# Tuning a minibinder against an ArsR family regulator

A lone phenylalanine stands out in the arginine-rich site on this target, a DNA-binding transcriptional regulator of the ArsR family from Mycobacteriales. All structures and binding outcomes here are computed from models of the complex, not measured.

Target sequence: MGRASADPPHTPSLVHPAAPDQAHLDAATGTFRMLSDPTRLHILWLLADAEADVSALIEAVGASRTAVSQHLAKLRFTGLVETRREGRRIIYRIRDGHLARLVREGLNHADHVVTGEPPHS

Starting binder, 88 residues: SGKAVKALESFLETALELDKEPDADAADAKIGFILVILEEIETGKEKLSFEKRRIILEKALELLEKGKDPADPEEYKATIKKVKSALQ

Folding the sequences together gives this model.
């Protein structure tokens, strides 16, 4: 910070605490990459609501078992979901409430895009 | 090198836990990890030496072949075949 005691309220742009470094950019873009697949986004949206096993996710998403398993492995590998064993079932859940909010906000935005400017012929 | 190796390390760590109680869910998880490893090898920006690629795939195959009671045995067999084909 310079010698000024406070940011003036009329400053055109906000002063951010620090620009993100490469590690933060890599982590954030990795998260966005995981969100960019429609099936994987659907899985995350379901998990934002409640934890689930793979069979429940397959049923809700309507994708093949292999596809859902690969998406879950990607999400687990990247640390966006975690697992616990419950008897013979593996239960998946979103690890971070920020991710759950991000997923919901992304779909809230998509709803605005879809309903705000409907196609006209 | 980096992402495929990290994916294999994640698979190794997970496979040790899955092999304690092998079942259909454990086999499904292994299929998922193998497909991630194959994708990172094929589409990753880092170039792997032929030797490194072979080491990663051979270890992944070893872990995959320990799987038991897959929910879809044909799909599990097809996954093993994909790894073997990638080794050629």
């Amino acid at each position: 910070m310079g010698r000024a005691s406070a940011d003036p309220p009329h400053t055109p742009s906000l002063v951010h605490p620090a620009a993100p470094d490469q590690a933060h950019l890599d982590a954030a873009t990795g998260t966005f990459r995981m969100l960019s697949d429609p099936t994987r986004l659907h899985i995350l949206w379901l998990l934002a609501d409640a934890e689930a096993d793979v069979s429940a996710l397959i049923e809700a998403v309507g994708a093949s078992r292999t596809a859902v398993s690969q998406h879950l492995a990607k999400l687990r590998f990247t640390g966006l979901v975690e697992t616990r064993r419950e008897g013979r079932r593996i239960i998946y859940r979103i690890r971070d409430g920020h991710l759950a909010r991000l997923v919901r906000e992304g779909l809230n935005h998509a709803d605005h895009v879809v309903t705000g400017e409907p196609p006209h012929s | 090198s980096g992402k495929a190796v990290k994916a294999l390390e994640s698979f190794l760590e997970t496979a040790l836990e899955l092999d304690k109680e092998p079942d259909a869910d454990a086999a499904d998880a292994k299929i998922g990890f193998i497909l991630v490893i194959l994708e990172e090898i094929e589409t990753g920006k880092e170039k792997l030496s032929f030797e490194k690629r072979r080491i990663i795939l051979e270890k992944a195959l070893e872990l995959l072949e320990k799987g038991k009671d897959p929910a879809d045995p044909e799909e599990y067999k097809a996954t093993i075949k994909k790894v073997k084909s990638a080794l050629q």

Each candidate makes one substitution in the incumbent, the best design so far, and is compared with it. Substituted residues always belong to the binder.

## Candidate 1: E21A

Applied to this binder, E21A is predicted to be neutral for binding. The loop glutamate rests against target R85, and alanine instead hydrogen-bonds to that arginine through its backbone. The acid therefore looks dispensable, despite the positive charge beside it. The starting design stays the incumbent.

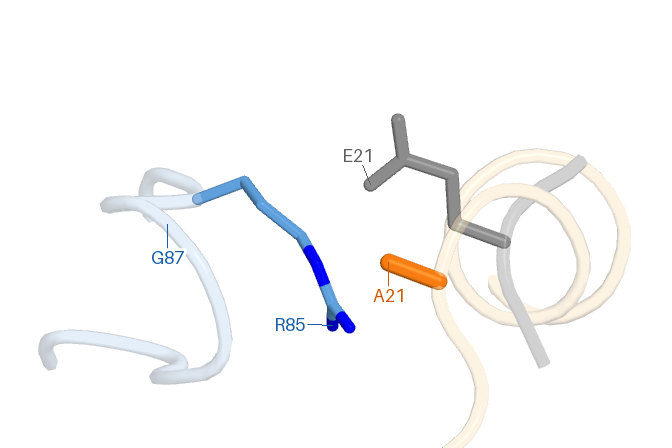
E21A near target R85 and G87, with the old side chain gray, the new one orange and target residues blue. Throughout, dashed lines are the polar contacts of just the one model drawn; the text counts only contacts that most of the models share.

## Candidate 2: F33K

In this model, F33K appears to leave the binder far worse at binding. F33, on helix 2, lies against target A73 and R76, and the lysine variant cannot be placed reliably. Losing the hydrophobic ring while bringing a positive charge toward an arginine is a plausible double penalty.

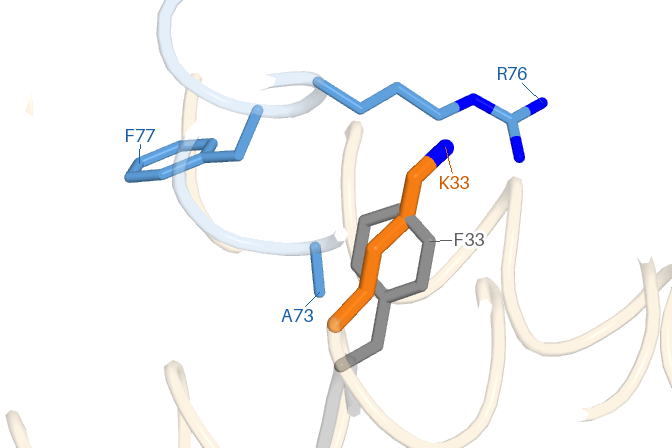
F33K laid onto the incumbent's pose, with target A73, R76 and F77.

## Candidate 3: V5T

With V5T, predicted binding appears unaffected. Neither residue makes a lasting target contact from this spot on helix 1, so exchanging a methyl for a hydroxyl presumably changes little at the interface. The substitution is not kept.

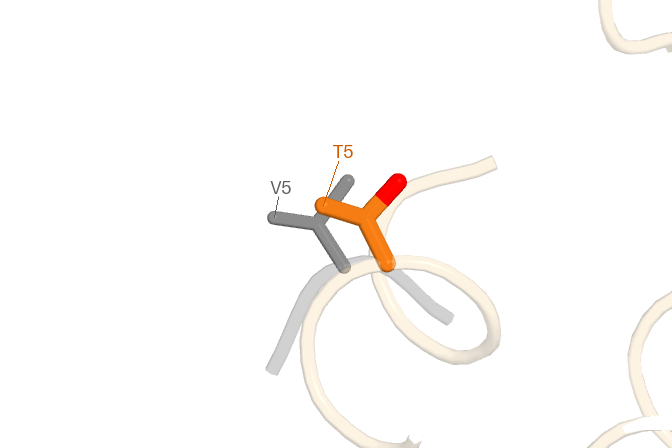
V5T, with no target residue close enough to be drawn.

## Candidate 4: L35Y

The L35Y variant is expected to bind about as well as the incumbent. Both side chains lean on target Q70 from helix 2, and elsewhere binder D23 picks up contact with target R88. There seems to be room for a ring here but no reward for it, so leucine stays.

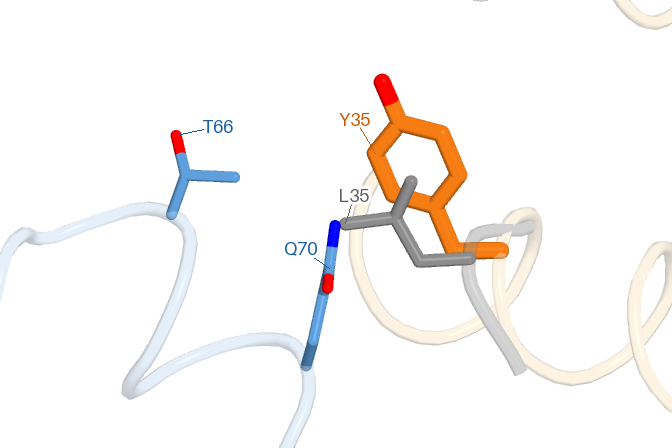
L35Y beside target T66 and Q70.

## Candidate 5: E21V

Set against the incumbent, the E21V variant is modelled as an equivalent binder. Valine touches target R85 as glutamate does, while binder D25 comes close to the like-charged target D53. Together with E21A, this suggests that the side chain at this loop position matters little. E21 is retained.

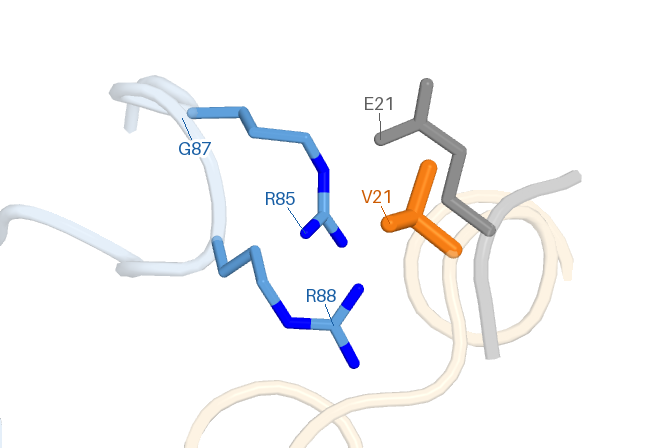
E21V with target R85, G87 and R88.

## Candidate 6: D25Y

D25Y is predicted to be detrimental to binding. The aspartate, on helix 2, sits against target I90, and with tyrosine the model settles on no dependable arrangement. The ring may be too bulky for the space, though that is an inference without a trustworthy structure behind it.

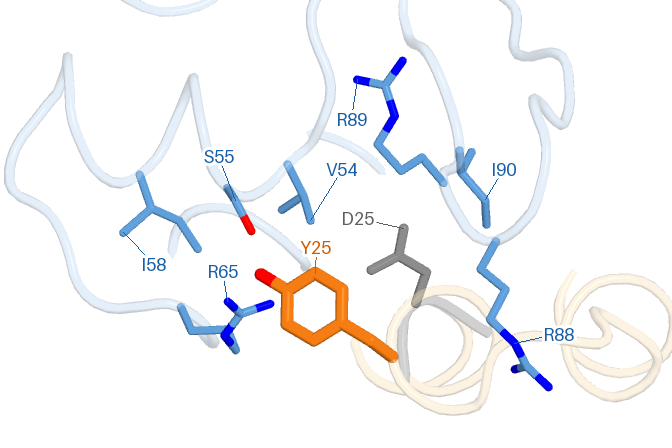
D25Y laid onto the incumbent's pose, among target residues including V54, R65, R89 and I90.

## Candidate 7: D25L

In the model, D25L leaves the binder worse at binding. Leucine might seem a natural partner for target I90, yet the position of this variant is also uncertain. Aspartate's small size or its charge, near several target arginines, probably matters more than extra hydrophobic surface.

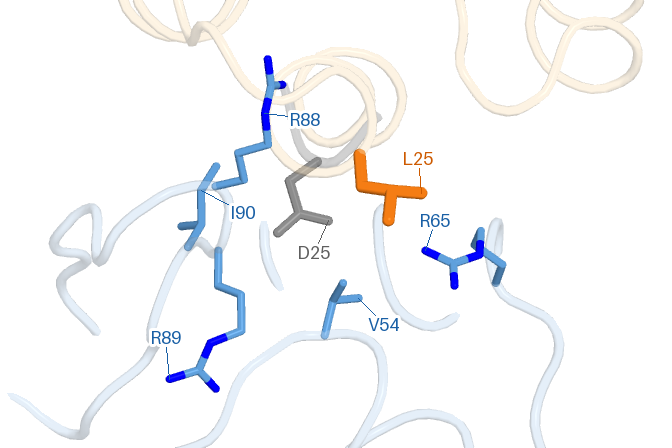
D25L laid onto the incumbent's pose, with target V54, R65, R88, R89 and I90.

## Candidate 8: E39Q

In the presence of E39Q, computed binding appears diminished. E39, on helix 2, hydrogen-bonds to target Q70 and forms a salt bridge with target K74, whereas the variant has no convincing placement. Glutamine keeps the shape and can still hydrogen-bond, which points to the lost charge as the likely cost.

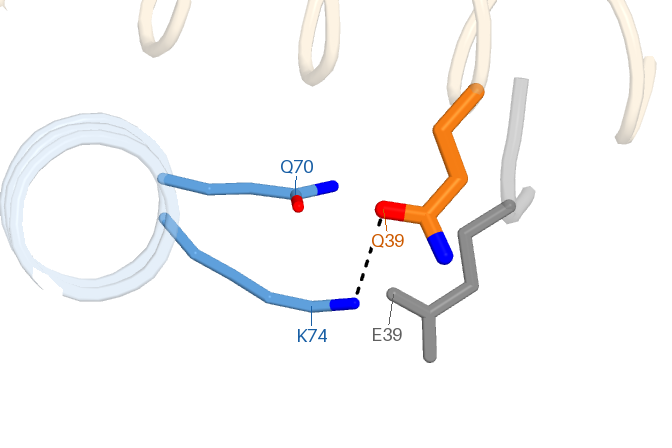
E39Q with target Q70 and K74.

## Candidate 9: V36S

The V36S variant is predicted to bind far worse. V36 nestles from helix 2 against target A73, K74 and F77, and the serine complex cannot be modelled with confidence. A small hydroxyl side chain is probably poor cover for a patch made of a methyl group, a lysine's hydrocarbon stem and an aromatic ring.

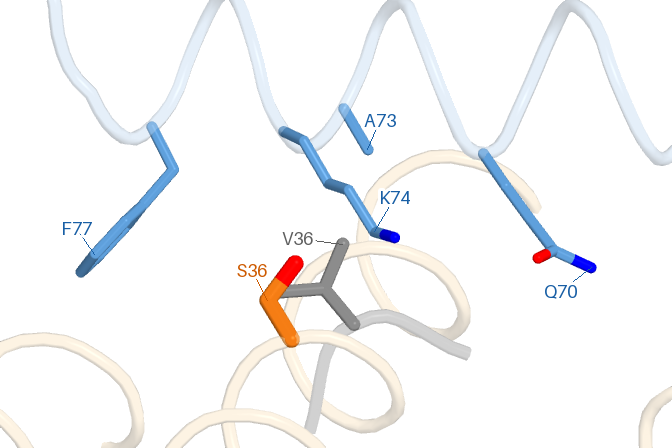
V36S with target Q70, A73, K74 and F77.

## Candidate 10: L18E

Compared with the incumbent, still the starting design, the L18E variant is a stronger predicted binder. Leucine on helix 1 only grazes target R85 and I90. Glutamate forms a salt bridge with target R76, hydrogen-bonds to target T83 and rests on I90, while its backbone bonds to R85.

Elsewhere, binder L8, F11 and D23 gain contact with target F77, A73 and R88 respectively, and binder F33 loses A73. The likeliest source of the gain is that an underused hydrophobic residue becomes an acid with partners in reach. L18E is carried forward.

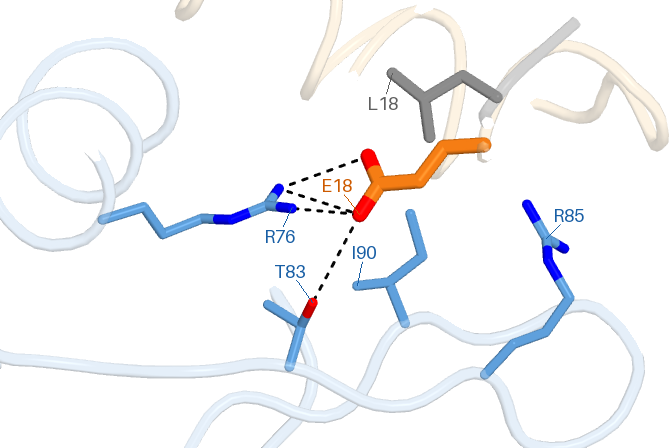
L18E with target R76, T83, R85 and I90.

## Candidate 11: A7M

Added to the L18E design, A7M is predicted to benefit binding. Both residues meet target F77 from helix 1, but the long, flexible methionine can plausibly cover more of the ring. The surroundings adjust too: binder D28 gains target V54 and binder F33 regains target A73, while binder L8 loses F77 and binder F11 loses target A73 and R76. The incumbent becomes A7M+L18E.

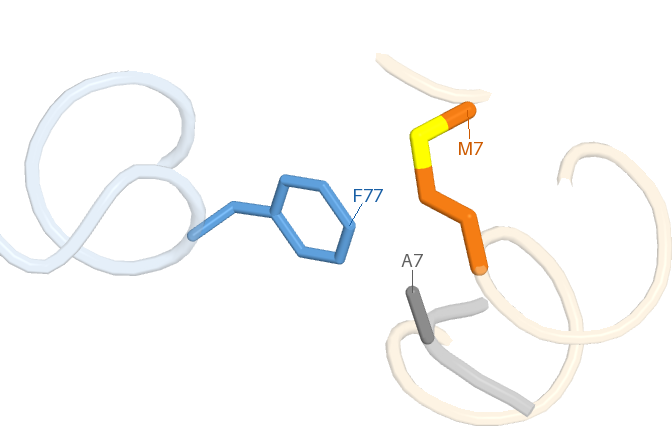
A7M next to target F77.

## Candidate 12: D25Y

On this newer background, D25Y appears to leave the modelled binder far worse at binding. D25 now lies against target R89 and I90 and hydrogen-bonds to the I90 backbone, despite the nearby negative charge of target D53. Tyrosine keeps only the packing with I90, and the binder shifts on the target. The short acid seems to help locate helix 2.

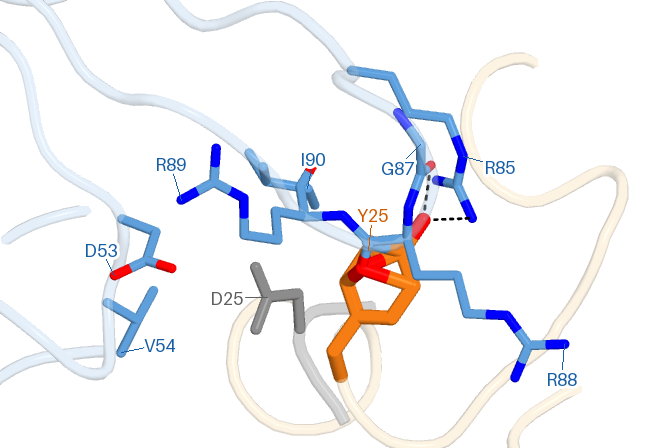
D25Y among target residues including D53, V54, R89 and I90.

## Candidate 13: G32Q

With G32Q, predicted binding is greatly diminished. The glycine on helix 2 just brushes target S69, Q70 and A73, whereas glutamine presses on S69 and the binder moves. Binder F33 and V36 gain target F77, but binder F11 loses it, and binder K30 approaches the like-charged target R85.

Also gone are the salt bridge from binder E18 to target R76 and the backbone bond from binder E21 to R85. Having no side chain here probably lets the two helices sit close together.

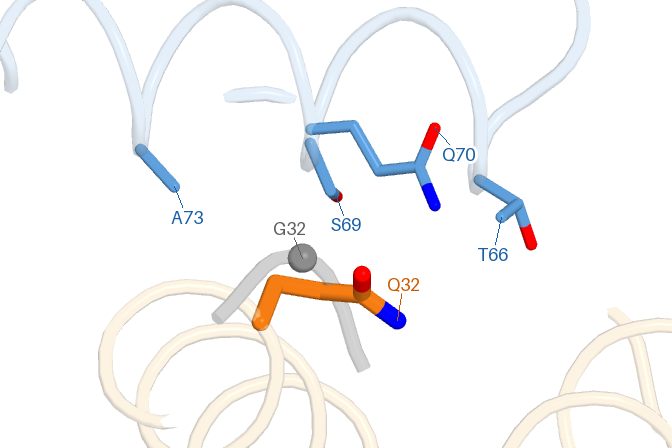
G32Q with target T66, S69, Q70 and A73.

## Candidate 14: D28L

The D28L variant is expected to bind far worse. D28, on helix 2, touches target V54, forms a salt bridge with target R65 and hydrogen-bonds through its backbone to target S69. No reliable complex emerges with leucine, most likely because it cannot pair with the arginine's charge.

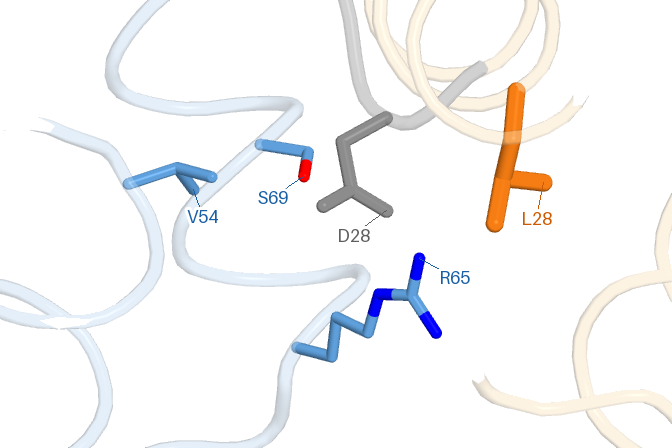
D28L laid onto the incumbent's pose, with target V54, R65 and S69.

## Candidate 15: D25E

Set against the incumbent, the D25E variant is a much weaker binder in the model. Glutamate keeps the contact with target R89, the bond to the target I90 backbone and the closeness to target D53. Its packing moves from I90 to target V54, which binder D28 no longer touches.

These modest changes do not fully explain so large a drop. Since the charge is unchanged, side-chain length looks important, which also fits the tyrosine result.

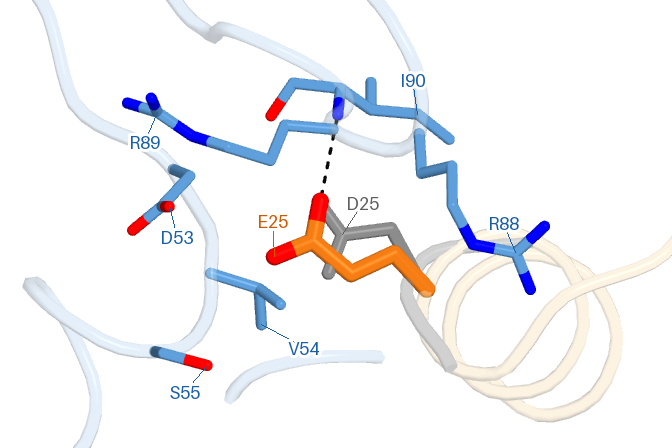
D25E among target residues including D53, V54, R89 and I90.

## Candidate 16: D23S

Applied to the incumbent, D23S is predicted to be beneficial. The loop aspartate has a salt bridge with target R85 and lies against target R88. Serine gives up the bridge, keeps the R88 contact and adds a hydrogen bond to that residue's backbone. The backbone bond from binder E18 to R85 also reappears.

A short bond to the main chain may position this loop better than a charge pair with a flexible arginine. The incumbent is now A7M+L18E+D23S.

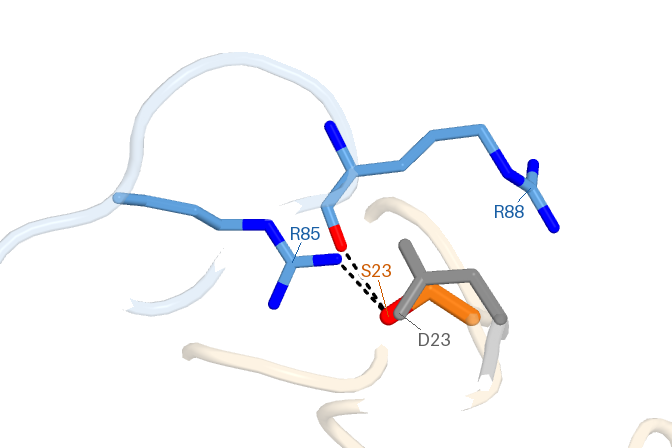
D23S with target R85 and R88.

## Candidate 17: I31S

In this model, I31S leaves the binder no better or worse at binding. Isoleucine on helix 2 only skims target T66, and serine makes no consistent contact, although binder E75 gains a hydrogen bond to the T66 backbone. The position looks peripheral, and the substitution is not kept.

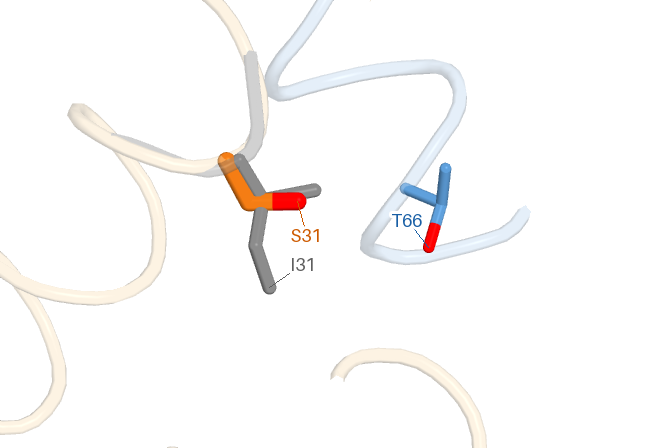
I31S near target T66.

## Candidate 18: V36H

In the presence of V36H, predicted binding appears diminished. The incumbent's valine meets target A73 and K74, and histidine keeps both while also reaching target F77, so the contacts alone do not explain the loss. Taken with V36S, the result suggests that this patch prefers a compact, nonpolar side chain.

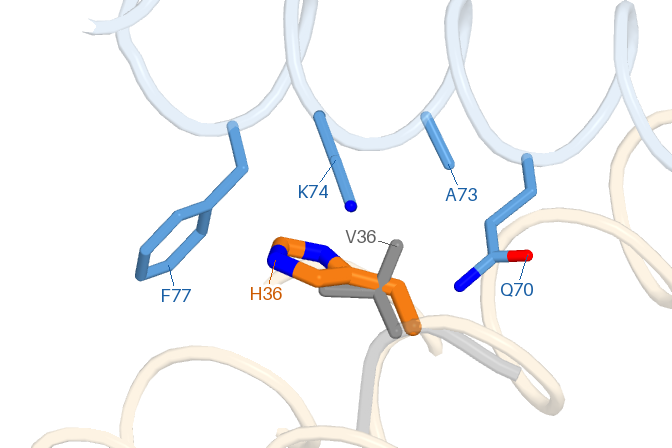
V36H with target Q70, A73, K74 and F77.

## The final design and what the target wants

The best design overall is A7M+L18E+D23S. It is predicted to bind far better than the start, and its interface is modelled with confidence.

Final sequence: SGKAVKMLESFLETALEEDKEPSADAADAKIGFILVILEEIETGKEKLSFEKRRIILEKALELLEKGKDPADPEEYKATIKKVKSALQ

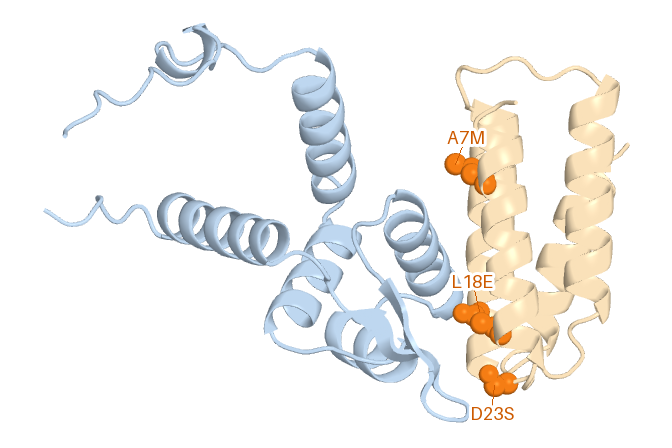
The whole final complex, with the target pale blue, the binder pale orange and the side chains that differ from the start as orange spheres.

The predictions favor a hydrophobic center over target A73 and F77, supplied by binder M7, F33 and V36, with glycine at position 32 apparently allowing a close approach. Around it, they favor acids matched to particular basic residues: binder E18 with target R76, binder D28 with target R65, and binder E39 with target K74. Along the target's loop and strand, they favor short polar side chains that bond to the main chain, with binder S23 reaching target R88 and binder D25 reaching target I90.

Binder positions 5, 21, 31 and 35 tolerate the substitutions tried, and positions 21 and 23 suggest that not every acid near an arginine is needed. The models argue against a positive charge at 33, polar residues at 36, bulk at 32, removing the charge at 28 or 39, and enlarging the aspartate at 25, even to glutamate.